Engineer: The target is the bacterial Peptidase M15A C-terminal domain-containing protein: MGDLSPHFSRSEFVCKHCGMGAPVDRRLVDVLERIRAITGKPLVIVSGSRCIPHNRAVGGVPNSRHVAGQAADIAAERATGAQARAAGATGVGLKGPWAVHVDVRRTSPATWRY

The starting minibinder is: MDFKKMVEDVFKENPGADGEHTRPIVKKLAKENGLSKKEKKELFKAHKEKAKEVNAKLAKEEQ

In silico complex, binder last:
Amino acid sequence: MGDLSPHFSRSEFVCKHCGMGAPVDRRLVDVLERIRAITGKPLVIVSGSRCIPHNRAVGGVPNSRHVAGQAADIAAERATGAQARAAGATGVGLKGPWAVHVDVRRTSPATWRY
Amino acid sequence: MDFKKMVEDVFKENPGADGEHTRPIVKKLAKENGLSKKEKKELFKAHKEKAKEVNAKLAKEEQ
């Protein structure tokens, strides 16, 4: 049992370089739980919240959804883009068939390929 | 080589991706086309300029 949801804790999302970052948006946590339920596989959070200095250092945009706690990058080979979209992710970045970035944007849903 | 068009095409092929997400795509294009250091600088400048426009448009849609 995690402190955000059954399978996710805040510690998985904090900026690993400075320990800071915005609180994780509830909608993002709900999407991640649904992905896990659909796939039956644990997710590995590669990048969650980014503090402003870290976001600048990695070349993120000023209004990156990672800065707002609204995006997570996850390890490949866990969920397909279709599974992430079915779970309610509205922004999905693909590497091959795999969702490696998910976000909860309020704009029109978008999928792109790295 | 028309770097502005190359960048425009990246954004057209990936609607909804902002400058943060198109940057690795443009870096991949630079590598695939064997661009010189000077050509990469021009391509990345074109990307930065178009990304400003796209980022602003996407941010307005969030409001």

Analyst: All structures and effects on binding here are computed, not measured by experiment.

Engineer: Would you keep the binder mutant p.Asp18Trp + p.Asn55Met or drop it?

Analyst: Drop it; predicted binding suffers. The binder's Asp18, in a loop, and Asn55, in helix 3, only graze target Val61. Both become larger and more hydrophobic, but the mutant cannot be placed reliably on the target, so the cause is unclear.

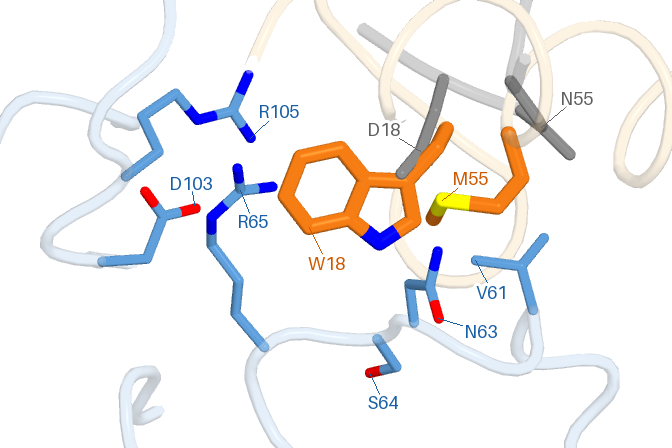
The p.Asp18Trp + p.Asn55Met changes, with old side chains gray, new ones orange, and target residues including Val61, Arg65 and Arg105 blue. Dashes in these pictures mark polar contacts in a single prediction; the text goes by what most predictions agree on, which may be fewer bonds.

Engineer: Does p.Glu20Asp + p.His21Glu help or hurt?

Analyst: It hurts predicted binding. In helix 2, binder Glu20 forms a salt bridge with target Arg50 and hydrogen bonds to Ser64 and the Val61 backbone. Binder His21 rests against target His101 and Trp112 and hydrogen bonds to Tyr114. Shortening one and replacing the other's ring could disturb either set of contacts, and no dependable pose emerges.

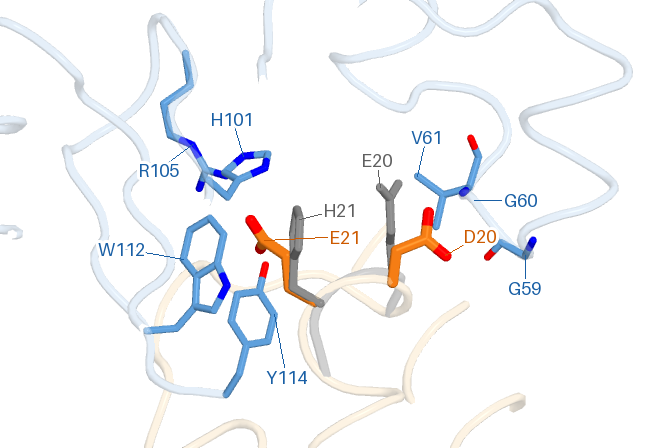
The p.Glu20Asp + p.His21Glu mutant laid onto the earlier pose, with target Val61, His101, Trp112 and Tyr114.

Engineer: Is p.His21Leu + p.Arg23His a stronger binder than the running best?

Analyst: No, it is predicted to be about equivalent, so the starting design stays. The binder sits differently: its Leu21 only brushes target Ser108 and Pro109, and its His23 loses the arginine's hydrogen bond to the target Gly59 backbone. Similar outcomes can hide different poses.

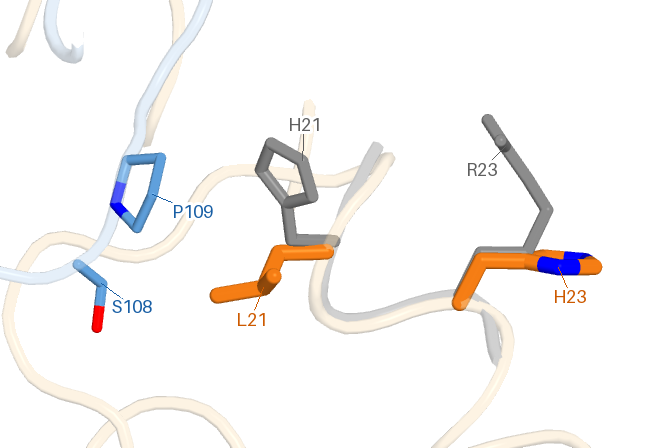
The p.His21Leu + p.Arg23His changes, with the old binder laid onto the new pose beside target Ser108 and Pro109.

Engineer: How would you tag p.Asp18Ala + p.Asn55Tyr: better, worse or tie?

Analyst: Worse, as modelled. Both original residues lightly touch target Val61, and the mutant's placement is uncertain. Small and large replacements for binder Asp18 have now both fared poorly, which may mean the acid matters, though position 55 changes each time too.

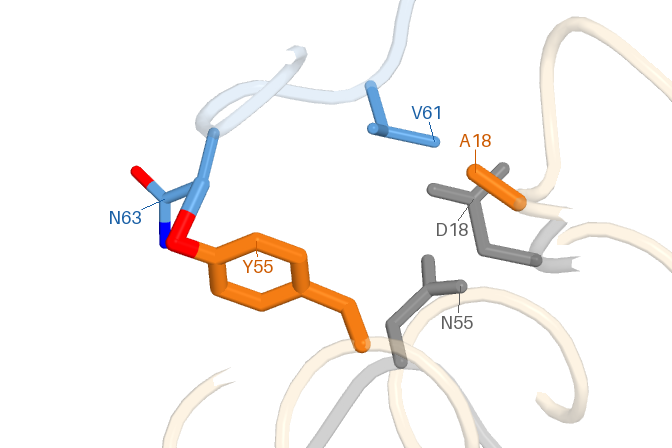
The p.Asp18Ala + p.Asn55Tyr changes, with target Val61 and Asn63.

Engineer: Keep or drop p.His21Val + p.Asn55Leu?

Analyst: Drop it; binding is expected to weaken. Valine cannot make binder His21's hydrogen bond to target Tyr114, and its branched shape suits helices poorly. That is a possible cause, but there is no trustworthy pose, and the leucine may contribute.

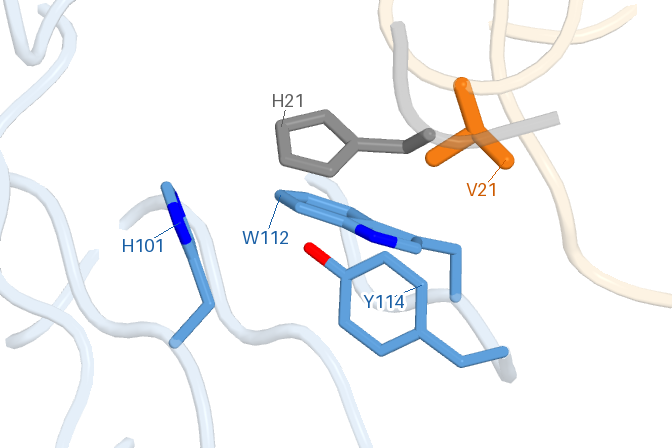
The p.His21Val change, with target His101, Trp112 and Tyr114.

Engineer: Does p.Glu20Asp + p.Glu61Ser hurt or help?

Analyst: It hurts, by prediction, and leaves the binding arrangement unresolved. Binder Glu61, in helix 3, only skims target Thr107, so suspicion falls more on position 20. Aspartate keeps the charge but is one carbon shorter, perhaps too short to reach all of glutamate's partners.

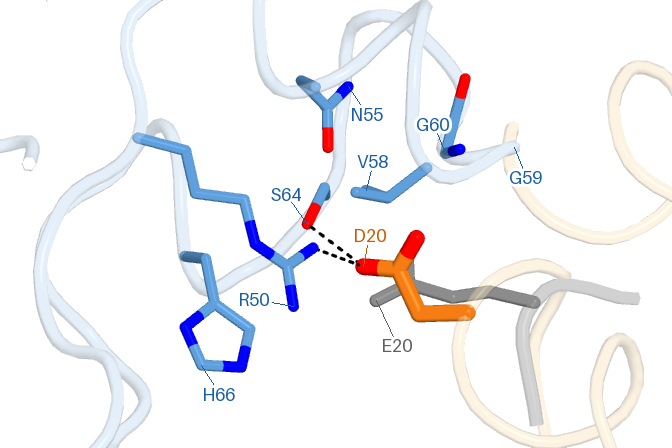
The p.Glu20Asp change, with target residues including Arg50, Gly60 and Ser64.

Engineer: Is p.His21Leu + p.Glu61His stronger than the running best?

Analyst: No, it is predicted to be weaker. Leucine removes the binder ring that lies against target His101 and Trp112, and no clear pose results. Since Leu21 also appears in a mutant that ties, its effect may depend on the accompanying change.

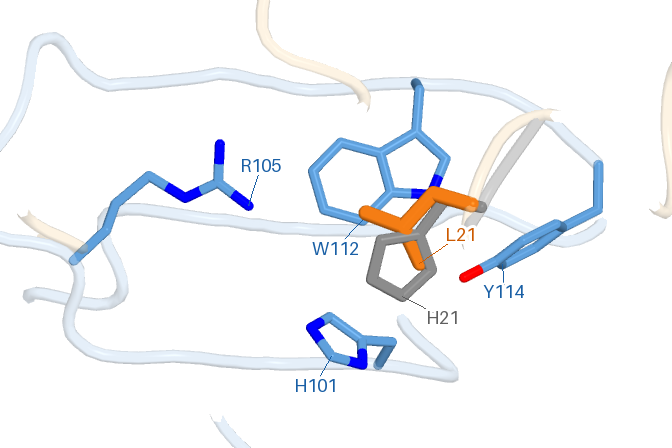
The p.His21Leu change laid onto the earlier pose, with target His101, Arg105, Trp112 and Tyr114.

Engineer: Better, worse or tie for p.His21Asp + p.Lys52Ala?

Analyst: Better in the predictions, and it becomes the running best. Binder Asp21 gives up target His101 and Tyr114, stays against Trp112, and forms salt bridges with Arg65 and Arg105, despite the like charge of nearby Asp103. Target Arg65 also gains a salt bridge from binder Asp18 and a hydrogen bond between its backbone and binder Glu20.

In exchange, binder Gly16, Ala17 and Glu20 lose their respective contacts with target Arg105, Trp112 and Arg50. Binder position 52, in helix 3, makes no steady contact either way. Pairing acids with the arginines is therefore the likelier explanation, though the two changes are not separated.

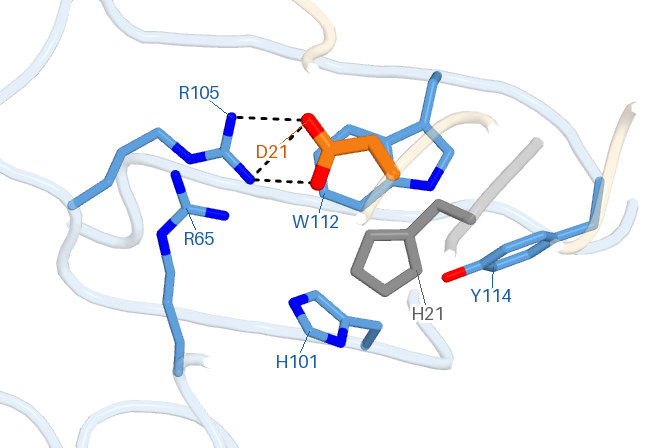
The p.His21Asp change, with target Arg65, His101, Arg105, Trp112 and Tyr114.

Engineer: Would you keep p.Phe11Tyr + p.Leu29Ala?

Analyst: Keep it; predicted binding improves, and both changes carry forward. Binder position 11 in helix 1 gains a hydroxyl, and position 29 in helix 2 loses bulk. Neither steadily touches the target before or after, so contacts don't explain the gain.

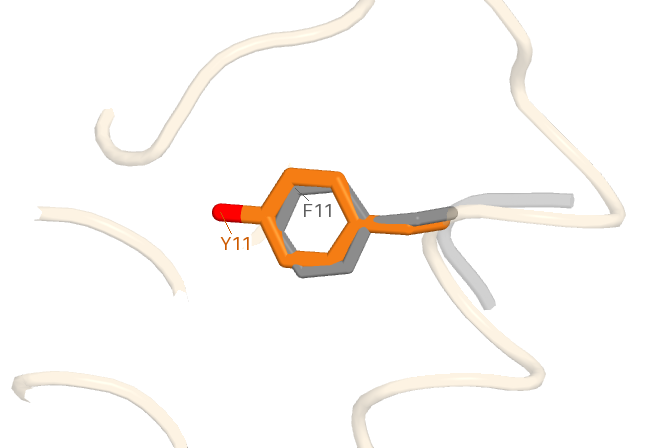
The p.Phe11Tyr change, with no target residue close enough to draw.

Engineer: Does p.Glu20Asp + p.Asp21Gln help or hurt?

Analyst: It hurts predicted binding badly. In the running best, both binder acids pair with target Arg65, and Asp21 also pairs with target Arg105. Shortening one and neutralizing the other plausibly undoes this network, though the mutant's own contacts are uncertain.

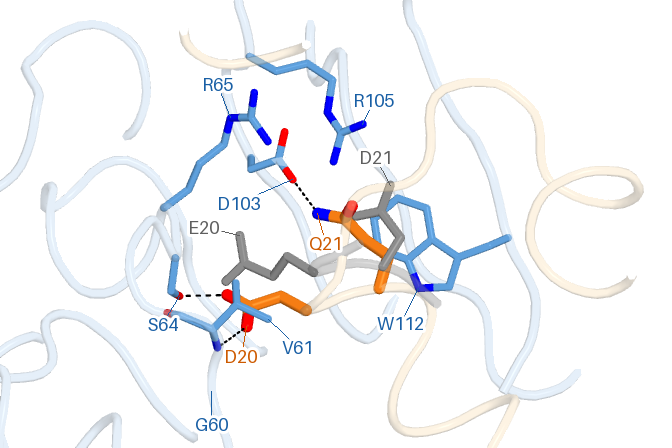
The p.Glu20Asp + p.Asp21Gln changes, with target residues including Ser64, Arg65 and Arg105.

Engineer: Is p.Asn55Asp stronger than the running best?

Analyst: Yes, it is computed to be stronger and is carried forward. This lone change earns the credit, yet neither side chain has a lasting target contact. Added negative charge might suit the target's arginine-rich surface from a distance, but that is only an inference.

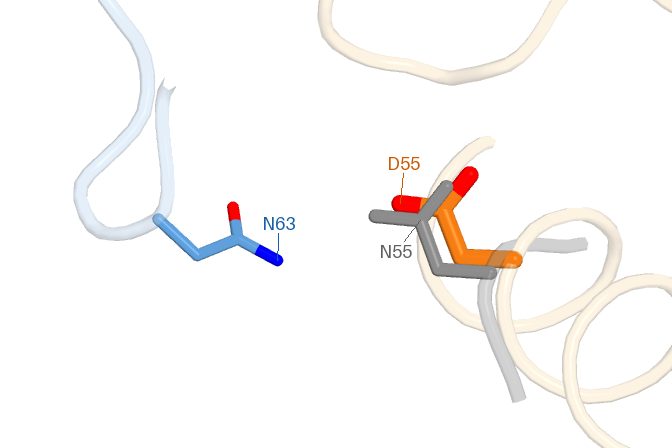
The p.Asn55Asp change, with target Asn63.

Engineer: Which tag fits p.Glu20Met + p.Ala29Leu: better, worse or tie?

Analyst: Worse, by a large predicted margin, with no reliable placement. Methionine lacks the carboxylate that binder Glu20 offers target Ser64 and Arg65. Restoring binder Leu29 also reverses part of an earlier successful pair, so either change could contribute.

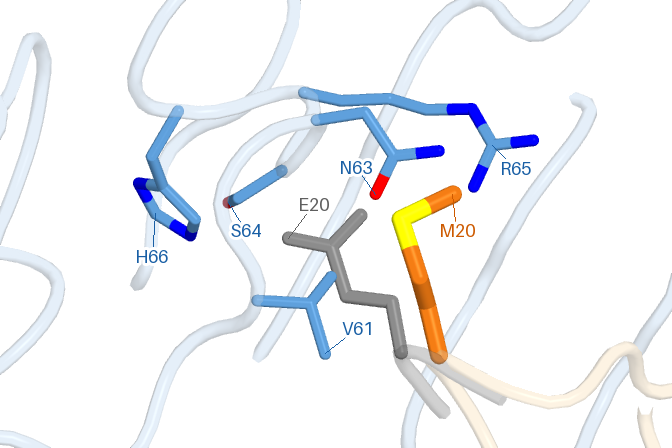
The p.Glu20Met change, with target residues including Val61, Ser64 and Arg65.

Engineer: Keep or drop p.Glu8Asp + p.Glu62His?

Analyst: Keep it; modelled binding improves, making this the running best. In helix 3, binder His62 retains the glutamate's packing against target Arg106 and Thr107 and adds a hydrogen bond to the Arg106 backbone. Histidine can donate such a bond, whereas charged glutamate cannot. Binder position 8, in helix 1, has no stable contact before or after, but could still play a part.

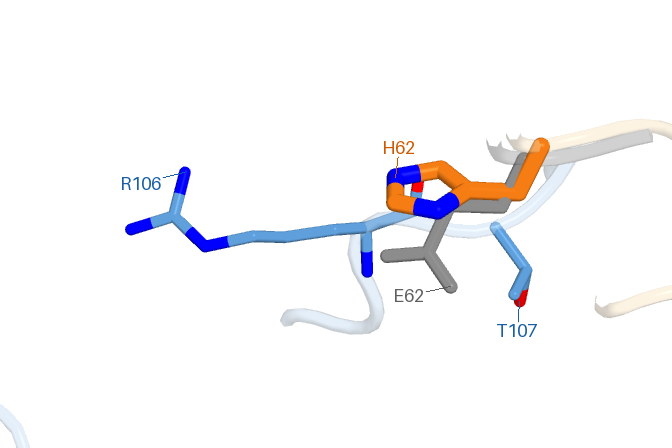
The p.Glu62His change, with target Arg106 and Thr107.

Engineer: Does p.Glu20Asp + p.His62Glu hurt or help?

Analyst: It hurts greatly in the predictions. Binder Asp20 still reaches target Val61 and Ser64 but loses both the salt bridge and the backbone hydrogen bond with Arg65. Binder Asp21 loses its bridge to that arginine too, and binder Glu62 lacks the hydrogen bond to target Arg106. This suggests that reach matters at position 20, without isolating it.

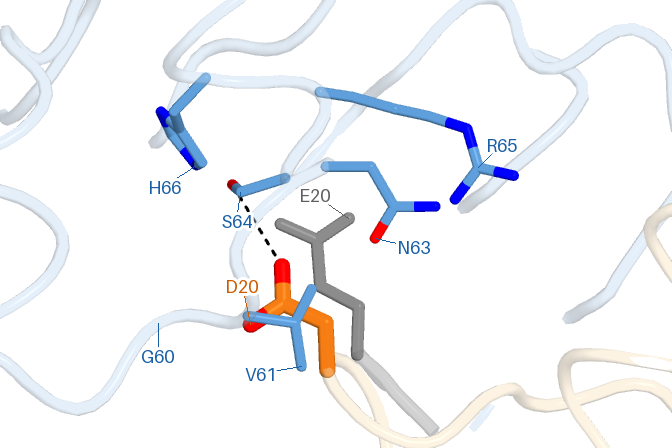
The p.Glu20Asp change, with target residues including Val61, Ser64 and Arg65.

Engineer: Is p.Ile25Asp + p.Lys27Tyr stronger than the running best?

Analyst: No, it is predicted to be far weaker. In helix 2, binder Ile25 nestles against target Arg113 and Tyr114, while binder Lys27 just grazes target Val58. Putting a charge in place of a hydrophobic contact is probably costly, but the mutant has no settled pose and the tyrosine may share the blame.

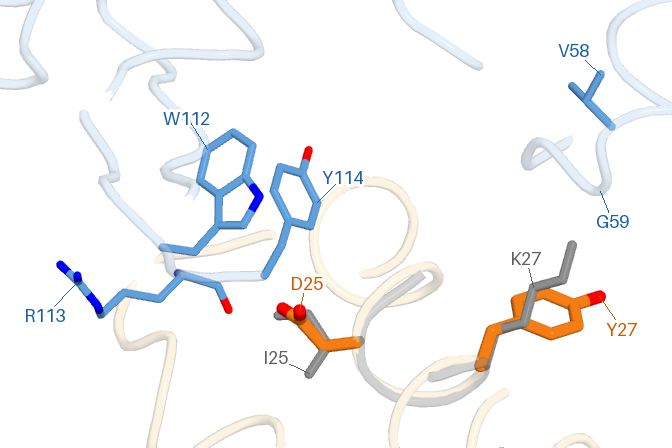
The p.Ile25Asp + p.Lys27Tyr mutant laid onto the earlier pose, with target residues including Val58, Arg113 and Tyr114.

Engineer: Better, worse or tie for p.Pro24Leu?

Analyst: Much worse, as computed. Proline and leucine at this helix 2 position both lie against target Tyr114, so the contacts don't account for the loss. Proline's compact ring or its constraint on the backbone may be what matters.

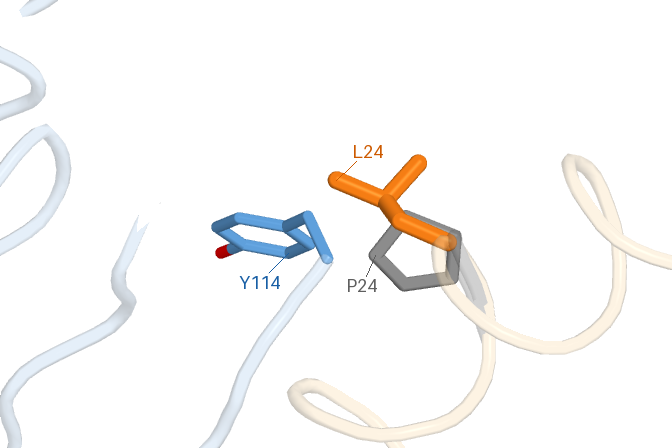
The p.Pro24Leu change, with target Tyr114.

Engineer: Which design is best overall?

Analyst: The one carrying p.Glu8Asp + p.Phe11Tyr + p.His21Asp + p.Leu29Ala + p.Lys52Ala + p.Asn55Asp + p.Glu62His. It is predicted to bind far better than the start, with a confidently modelled interface.

Its sequence is: MDFKKMVDDVYKENPGADGEDTRPIVKKAAKENGLSKKEKKELFKAHKEKAAEVDAKLAKEHQ

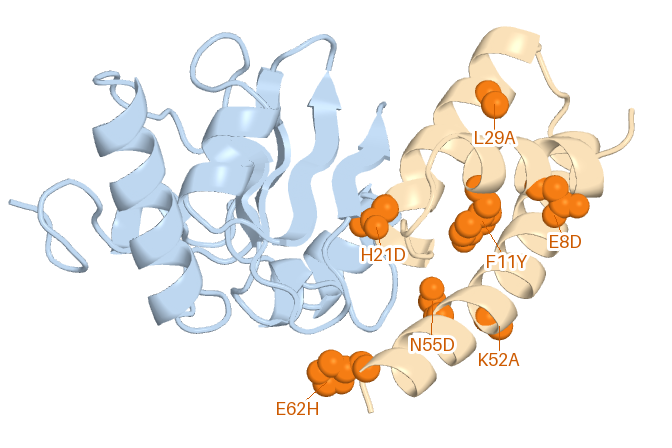
The whole final complex, with the target pale blue, the binder pale orange, and side chains that differ from the start as orange spheres.

Engineer: What does this target want from a binder?

Analyst: The predictions favor a cluster of binder acids, Asp18, Glu20 and Asp21, facing target Arg65 and Arg105. Length seems to count along with charge: glutamate at position 20 reaches both target Ser64 and Arg65, while the shorter aspartate suits position 21.

They also favor compact Pro24 and hydrophobic Ile25 on the binder against target Tyr114. Binder Asn14, Arg23 and His62 add hydrogen bonds to the backbones of target Arg113, Gly59 and Arg106, respectively, which suggests keeping donors there. Binder Asp55 and the Tyr11 and Ala29 pair help predicted binding without steady contact.

The predictions argue against leucine at binder position 24. On the less direct evidence of paired changes, they also discourage shortening Glu20, removing charge from the acidic cluster, or placing an acid at position 25.